User: What is the starting design, and how does it sit on its target?

Target, a winged helix DNA-binding domain-containing protein from Burkholderiaceae: MEQGPSFPKLDDIERKLLNSIAEASLDGKPFLISDVIFANSIGSPATLSRRLTNLVNKELIVYSSDGDNRKKFLELTPKSKKYFAKLDELINAASAKKTR

Starting nanobody: QVQLQESGGGLVQPGGSLRLSCAASGSTASVIFNGWYRQAPGKQRELVAAIILERITLYADSVKGRFTISRDNAKNTVYLQMNSLKPEDTAVYYCTAFYDDNEHEYWGQGTQVTVSS

Folding the sequences together gives this model.
């Protein structure tokens, strides 16, 4: 849910990227920047780079690296974790209504 | 109007090195993405190296450890240092740039790299 004035608007690519990062986070797996850029699953490398930059500027993700800078990956911020917790609540509420 | 010009291609023996340059003109906007792509005859164009936000460097697995992308901001020029070249690296290499002021990806005309004994 992103209807409130305090939550940034996301375009379709930004939303897909954020959802993918969140899925990897739930699985306890690092989400490598190279996997996003080279996978070609949802856009060109240039397009994806802008959308990742937008998510960083919106404070929804951060770039991170391991101790020797060999791997560069994406992490959710507390702001985006709150977003997914709220989204999960809405999905569960909708499913409960559907089963009644 | 942004224009990109590649240079530094040529014929080289296996195991050799080349340094490609990509000079940009016509923009004062901040760069979000610089990329080097290559296309061999009969194959799809593929990204081999990229810089995001002038600091995050990424490489395709096929070139990791052999190629290095870098940028000289003062010269508005992006480089691709290619070491330990293999015949499989033979391709036309294209540089690209993507800026924060529009949704257009700019491409150079390409430079031929041929690795052959």
């Amino acid at each position: 849910m992103e209807q409130g004035p305090s939550f940034p608007k996301l375009d379709d690519i930004e939303r897909k990227l954020l959802n993918s990062i969140a899925e990897a986070s739930l699985d306890g797996k690092p989400f490598l920047i190279s996997d996003v850029i080279f996978a070609n699953s949802i856009g060109s490398p240039a397009t994806l780079s802008r959308r990742l930059t937008n998510l960083v500027n919106k404070e929804l993700i951060v770039y991170s690296s391991d101790g020797d800078n060999r791997k560069k990956f994406l992490e959710l911020t507390p702001k985006s974790k709150k977003y997914f917790a709220k989204l999960d609540e809405l999905i569960n509420a909708a499913s409960a209504k559907k089963t009644r | 109007q942004v224009q990109l010009q590649e240079s530094g291609g040529g014929l080289v023996q296996p195991g050799g090195s080349l340094r490609l340059s990509c000079a940009a003109s016509g923009s004062t906007a901040s760069v979000i993405f610089n990329g080097w792509y290559r296309q061999a005859p009969g194959k799809q164009r593929e990204l081999v190296a990229a810089i995001i936000l002038e600091r995050i460097t990424l490489y395709a697995d096929s070139v990791k450890g052999r190629f290095t992308i870098s940028r000289d901001n003062a010269k508005n020029t992006v480089y691709l240092q290619m070491n330990s070249l293999k015949p499989e690296d033979t391709a036309v290499y294209y540089c690209t740039a993507f800026y924060d002021d529009n949704e257009h990806e700019y491409w150079g005309q390409g430079t031929q790299v041929t690795v052959s004994s």

Model: Structures and outcomes here are all computed, with no experiment behind them. Numbering runs sequentially along each chain, without an antibody scheme.

The nanobody covers a mostly helical surface. Its CDR1 lies against target Pro45, Ala46, Ser49 and Arg50, while CDR3 gathers around target Arg50 and Arg51. CDR2 and nearby framework residues cover target Ile33, Ile37 and Phe38, with CDR2 also reaching strand residues Tyr63 and Lys72.

User: The first trial is Ile32→Gln/Phe98→Trp. Binder Ile32 touches target Ser49 and Arg50, and Phe98 touches target Ala46 and Arg50. Does this strengthen the predicted hold?

Model: No, predicted binding gets far weaker, and no reliable pose emerges. Added polarity at 32 or bulk at 98 could be responsible. The starting sequence remains the working design.

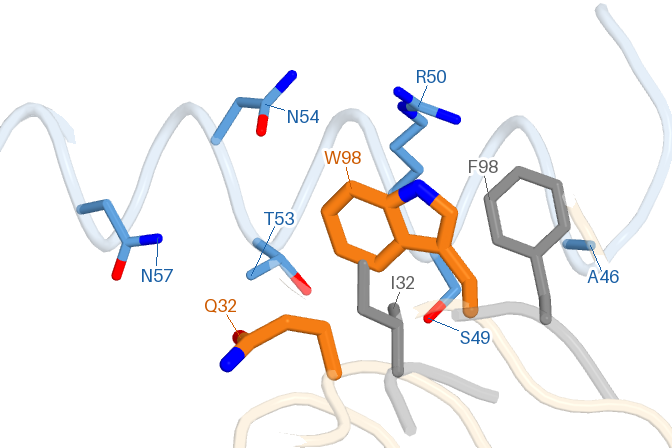
Ile32→Gln/Phe98→Trp near target Ala46, Ser49, Arg50 and Thr53, with old side chains gray, new ones orange and target residues blue. These views use one predicted model apiece and draw its polar contacts as dashes; the text follows the consensus of the predictions, so the two can differ.

User: Would Arg55→Phe/Leu58→Tyr tighten the modelled grip? In CDR2, Arg55 grazes target Tyr63, and Leu58 rests against target Ile33, Ser34, Ile37 and Phe38.

Model: No, it greatly weakens the modelled grip, leaving the placement uncertain. Tyrosine may fit leucine's greasy patch poorly, though either replacement could be at fault.

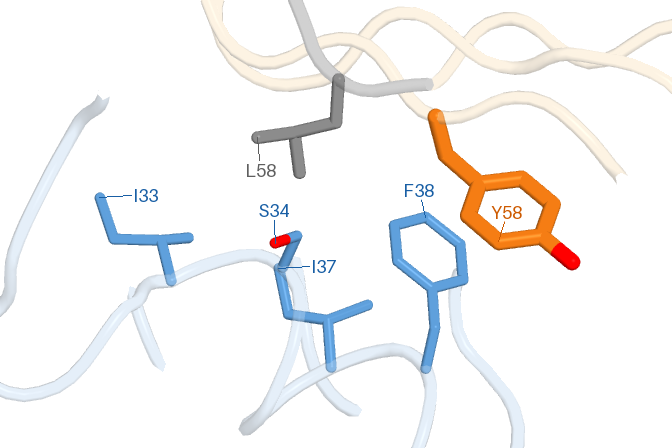
Leu58→Tyr beside target Ile33, Ser34, Ile37 and Phe38.

User: Does Leu58→Arg alone, on that same patch, improve predicted binding?

Model: No, it makes the prediction much worse, with no dependable pose. Burying a charge among hydrocarbon side chains is probably too costly.

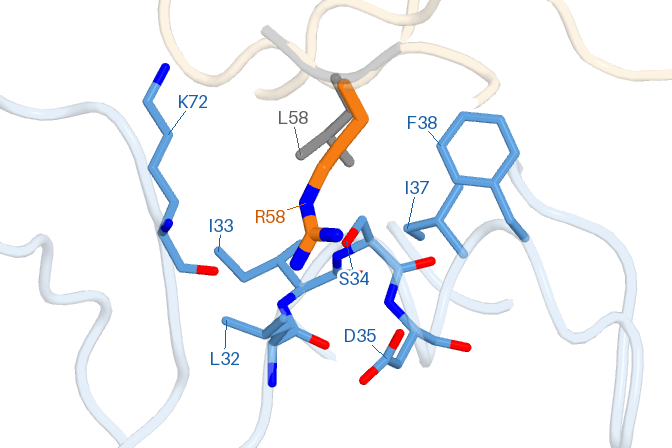
Leu58→Arg laid onto the working design's pose, near target Ile33, Ile37 and Phe38.

User: Assume Phe98→Trp is introduced alone, where the CDR3 ring meets target Ala46 and Arg50. Is binding predicted to drop?

Model: Yes, steeply, and the complex is unresolved. The larger ring may lack room. This replacement could account for the first trial's loss by itself, so Gln32 remains unjudged.

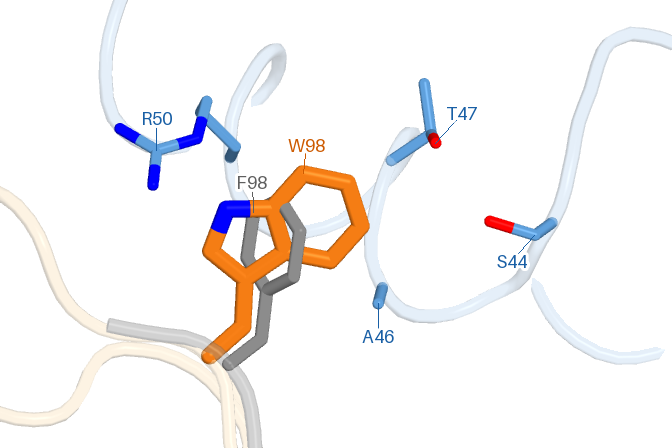
Phe98→Trp beside target Ser44, Ala46, Thr47 and Arg50.

User: Binder Asn102 hydrogen-bonds to target Arg50 through the backbone. Does Asn102→Ser strengthen the computed hold?

Model: No, computed binding gets weaker. Serine keeps the bond, so the contacts don't explain the loss. Asparagine may help shape the loop.

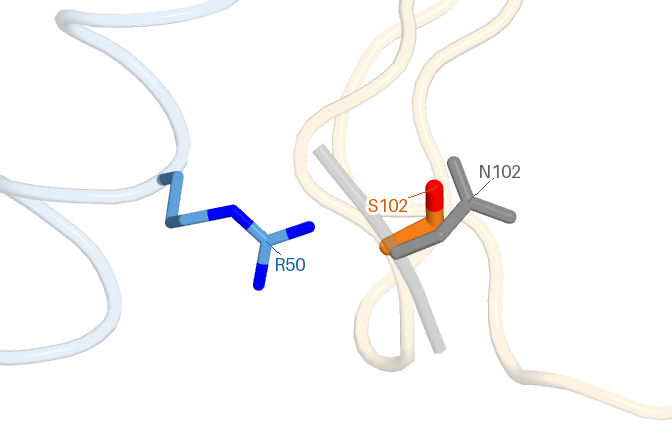
Asn102→Ser beside target Arg50.

User: Would Asp100→Thr/Asn102→Asp firm up the predicted grip? Binder Asp100 only brushes target Arg50, while Asn102 makes that backbone bond.

Model: No, the predicted grip weakens. Both new residues form backbone hydrogen bonds with target Arg50, but binder Glu103 loses its salt bridge to target Arg51. Moving the negative charge along the loop may disturb that pairing.

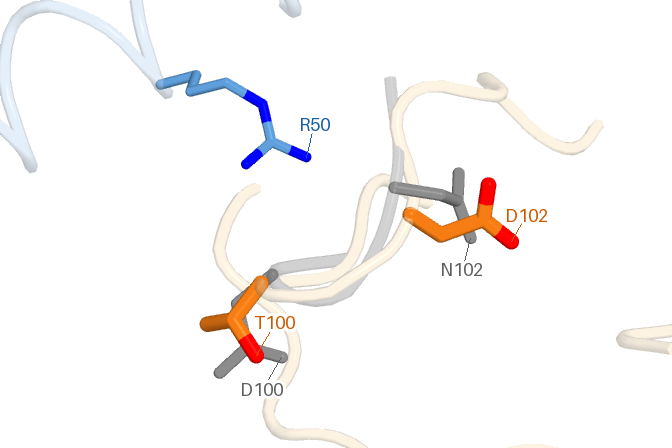
Asp100→Thr/Asn102→Asp around target Arg50.

User: In CDR1, Phe33 lies against target Pro45, Ala46 and Ser49. Does Phe33→Tyr improve modelled binding?

Model: No, modelled binding is far worse, without a trustworthy pose. The only addition is a hydroxyl, which suggests a snug site with little tolerance for a polar tip.

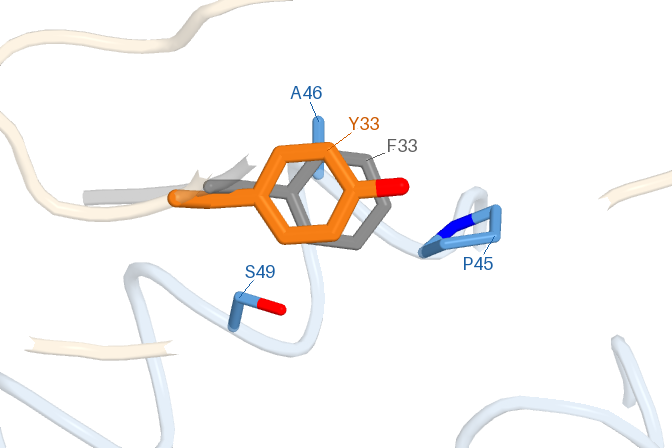
Phe33→Tyr against target Pro45, Ala46 and Ser49.

User: Assume Phe33→Trp/Ile52→Leu, changing that ring and a CDR2 residue that touches target Ile37 and Ser49. Is binding predicted to drop?

Model: Yes, sharply, and the nanobody has no clear placement. Both positions border target Ser49, so a wider ring or different branching could crowd it. Their effects can't be separated.

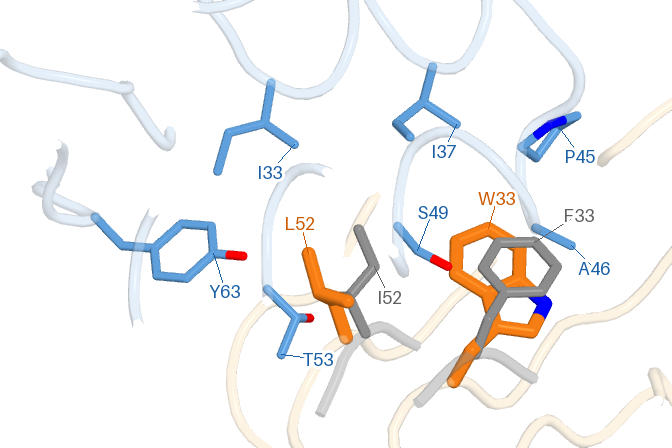
Phe33→Trp/Ile52→Leu near target Ile37, Pro45, Ala46 and Ser49.

User: Binder Glu103 leans on target Arg50 and forms salt bridges with it and Arg51. Does Glu103→Trp strengthen the expected hold?

Model: No, expected binding gets far weaker, and the pose is unreliable. Tryptophan can stack on arginine, but that apparently cannot replace a compact negative group between the positive charges.

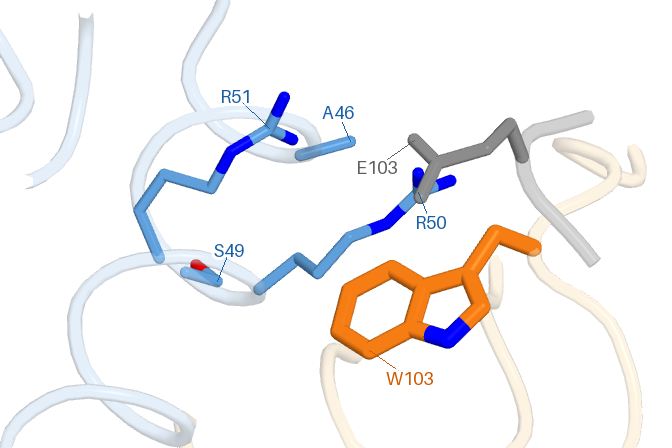
Glu103→Trp near target Arg50 and Arg51.

User: Would Tyr99→Gln strengthen the computed grip? This CDR3 tyrosine makes a backbone hydrogen bond with target Arg50.

Model: No, the computed grip is much weaker, with no convincing pose. A backbone contact doesn't explain that, since glutamine could make it too. Perhaps the ring supports the loop's shape.

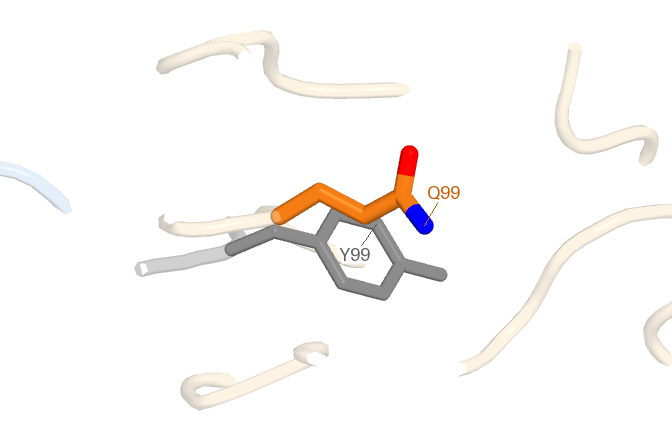
Tyr99→Gln, with no target residue close enough to be drawn.

User: Does Leu58→Ser/Phe98→Arg improve predicted binding? Leu58 covers the target's Ile33, Ile37 and Phe38 patch, and Phe98 meets target Ala46 and Arg50.

Model: No, the prediction is far worse and the arrangement uncertain. Serine could leave the patch uncovered, while the new arginine could repel target Arg50. Either might suffice.

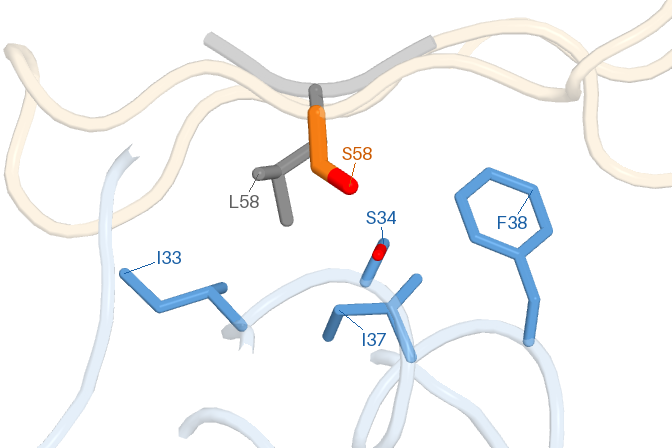
Leu58→Ser beside target Ile33, Ser34, Ile37 and Phe38.

User: Assume Arg55→Asp, where the binder's arginine just skims target Tyr63. Is binding predicted to drop?

Model: No, it's predicted to rise. Asp55 hydrogen-bonds to target Tyr63. Binder Leu53 also gains contact with target Leu52, while binder Ile32 stops packing against target Ser49. A short acceptor seems to suit the tyrosine's hydroxyl, and a negative charge may sit better near target Lys72. This becomes the working design.

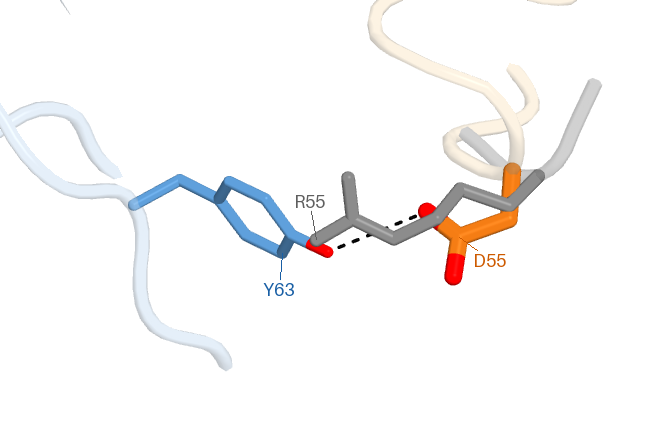
Arg55→Asp beside target Tyr63.

User: Does Ile56→Val/Phe98→Met strengthen the modelled hold? Binder Ile56 touches target Tyr63 and Lys72, and Phe98 touches target Ala46 and Arg50.

Model: Yes, it strengthens modelled binding. Both replacements keep those contacts, Val56 adds target Ile33, and binder Ile32 gains a backbone hydrogen bond to target Ser49. Slimmer nonpolar side chains may let the surfaces settle closer, though neither earns the credit alone. Both join Asp55 in the working design.

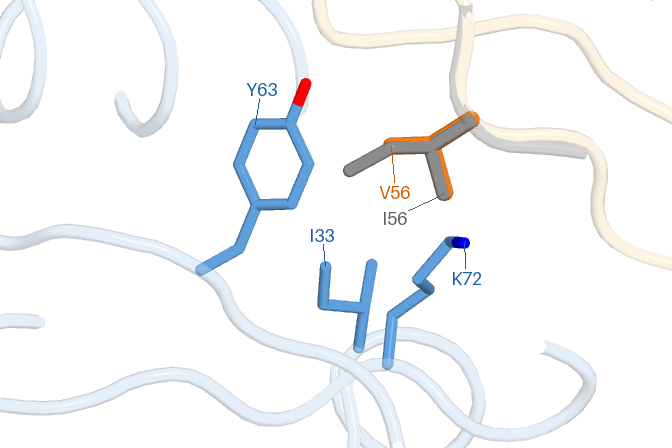
Ile56→Val among target Ile33, Tyr63 and Lys72.

User: Would Tyr59→Phe tighten the predicted grip? This CDR2 tyrosine has only slight contact with target Phe38.

Model: No, predicted binding stays roughly where it was. Phenylalanine makes the same glancing contact, so the hydroxyl seems to matter little. The working design keeps Tyr59.

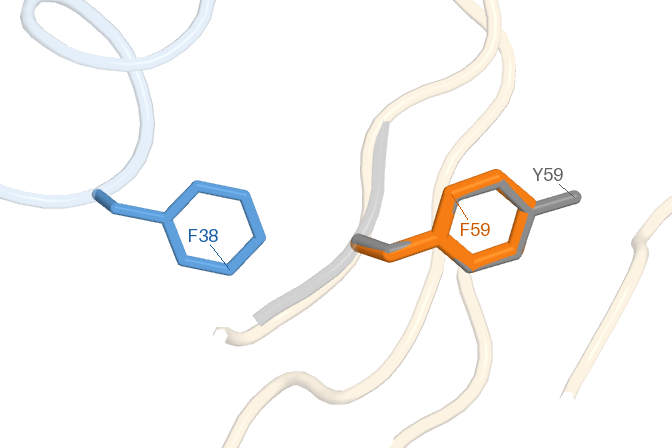
Tyr59→Phe near target Phe38.

User: Does Phe33→Asp/Leu58→Lys improve computed binding? Phe33 sits on target Pro45, Ala46 and Ser49, and Leu58 on target Ile33, Ser34, Ile37 and Phe38.

Model: No, computed binding is much worse, and no pose is credible. Each replacement puts a charge on a largely nonpolar surface, probably shedding water for little return.

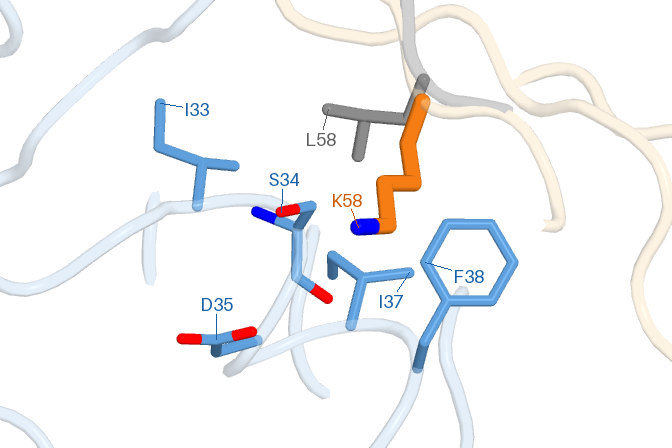
Leu58→Lys laid onto the working design's pose, near target Ile33, Ile37 and Phe38.

User: Assume Phe33→Arg/Ile52→Phe. Binder Phe33 sits as before, and Ile52 now touches target Ile33, Ile37 and Ser49. Is binding predicted to drop?

Model: Yes, heavily, with the placement again in doubt. Charge at 33, bulk at 52 or both may keep the surfaces from meeting.

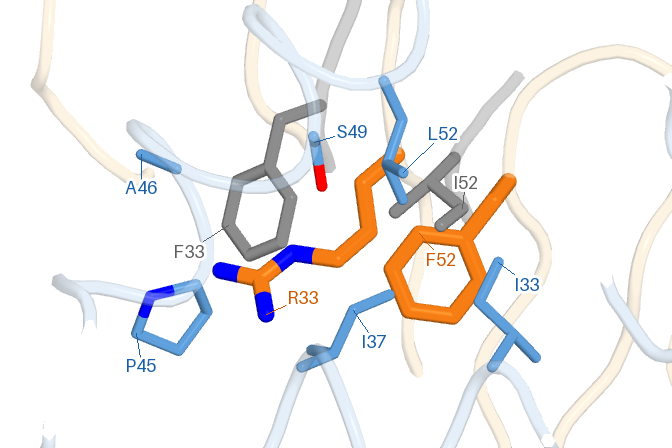
Phe33→Arg/Ile52→Phe near target Ile37, Pro45, Ala46 and Ser49.

User: Does Met98→Glu/Glu105→Ile strengthen the expected hold? Both CDR3 residues touch target Ala46, and Met98 also touches target Arg50.

Model: No, expected binding gets far weaker. The packing contacts persist and Glu98 forms a salt bridge with target Arg50, but binder Glu103 loses its own bridge to that arginine. The acids may compete, although Ile105 could also contribute.

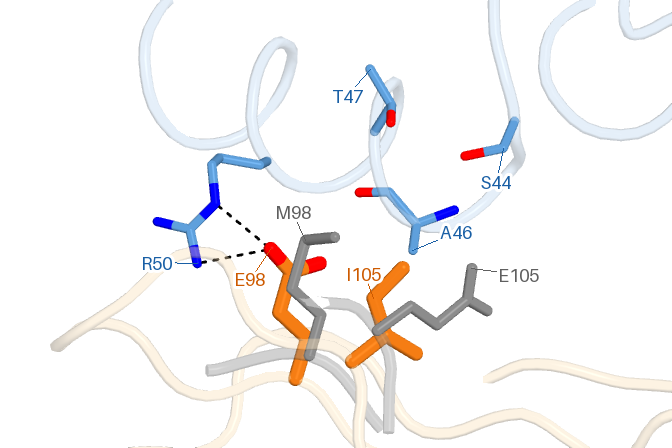
Met98→Glu/Glu105→Ile near target Ala46, Thr47 and Arg50.

User: Would Ile32→Val/Ile52→Val strengthen the modelled grip? Binder Ile32 has its backbone bond to target Ser49 and touches Arg50, while Ile52 meets target Ile33, Ile37 and Ser49.

Model: Yes, it strengthens modelled binding. Val32 keeps its contacts and adds target Thr53. Val52 stays on target Ile37 and Ser49 but releases Ile33. Trimming a carbon from each while keeping the branching may ease the fit against the helix. The pair enters the working design, their separate shares unknown.

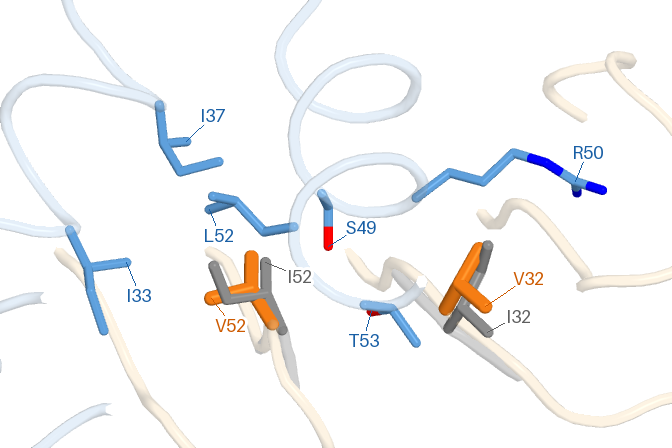
Ile32→Val/Ile52→Val near target Ile37, Ser49, Arg50 and Thr53.

User: Does Phe33→Tyr/Leu58→Gln improve predicted binding on this background? Phe33 still meets target Pro45, Ala46 and Ser49, and Leu58 target Ile33, Ser34, Ile37 and Phe38.

Model: No, it makes predicted binding far worse. Gln58 retains only target Phe38, which binder Tyr33, Ala50 and Val52 now touch too, and binder Asp55 gains a salt bridge to target Lys72. However, binder Val32 loses its bond to target Ser49, binder Leu47 leaves target Pro45, and binder Leu53 leaves target Leu52. The added polarity seems to shift the interface into a poorer fit, so the working design stands.

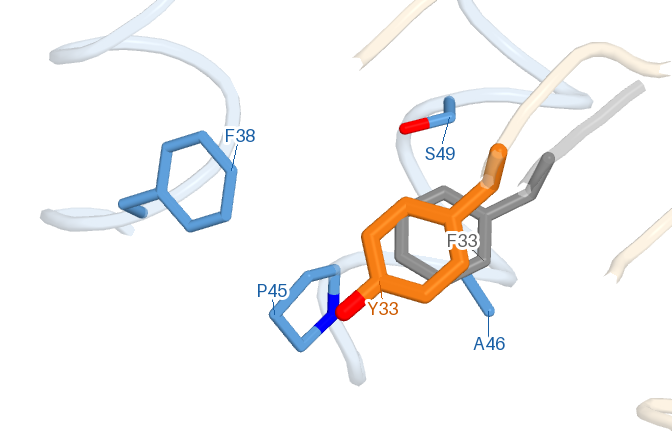
Phe33→Tyr beside target Phe38, Pro45, Ala46 and Ser49.

User: Which design comes out best overall?

Model: The one carrying Ile32→Val/Ile52→Val/Arg55→Asp/Ile56→Val/Phe98→Met. Its interface is confidently modelled, and it is predicted to bind far better than the start.

Final nanobody: QVQLQESGGGLVQPGGSLRLSCAASGSTASVVFNGWYRQAPGKQRELVAAIVLEDVTLYADSVKGRFTISRDNAKNTVYLQMNSLKPEDTAVYYCTAMYDDNEHEYWGQGTQVTVSS

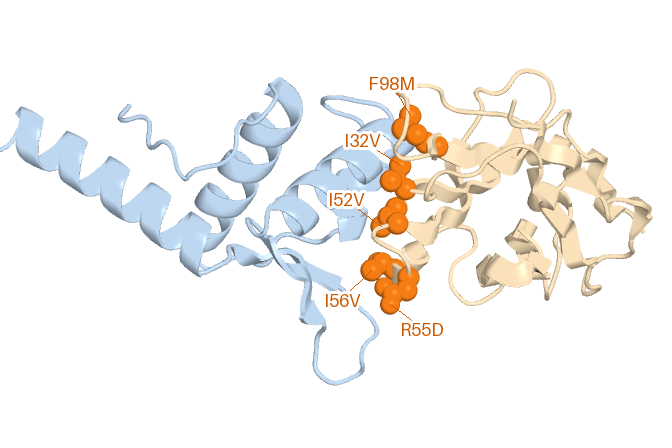
The final complex, with the target pale blue, the binder pale orange and side chains that differ from the start as orange spheres.

User: What does this target want from a binder?

Model: The predictions favor a close nonpolar fit bordered by acids. Binder Phe33 covers target Pro45, Ala46 and Ser49, while binder Leu58 covers target Ile33, Ile37 and Phe38, helped at Phe38 by framework Leu47 and Ala60. Every variant altering binder 33 or 58 fares far worse. Around these, the favored side chains are modest and hydrophobic: valines at 32, 52 and 56 and methionine at 98, all introduced in pairs.

On the polar side, the predictions favor binder Asp55 facing target Tyr63, and binder Glu103 bridging target Arg50 and Arg51. Binder Tyr99, Asp100 and Asn102 hold target Arg50 through backbone bonds, and Tyr99 and Asn102 seem worth keeping for their side chains too.

They disfavor charge or polarity at binder 33 and 58, tryptophan at 98 or 103, and changes that cost Glu103 a salt bridge, even when new contacts appear elsewhere.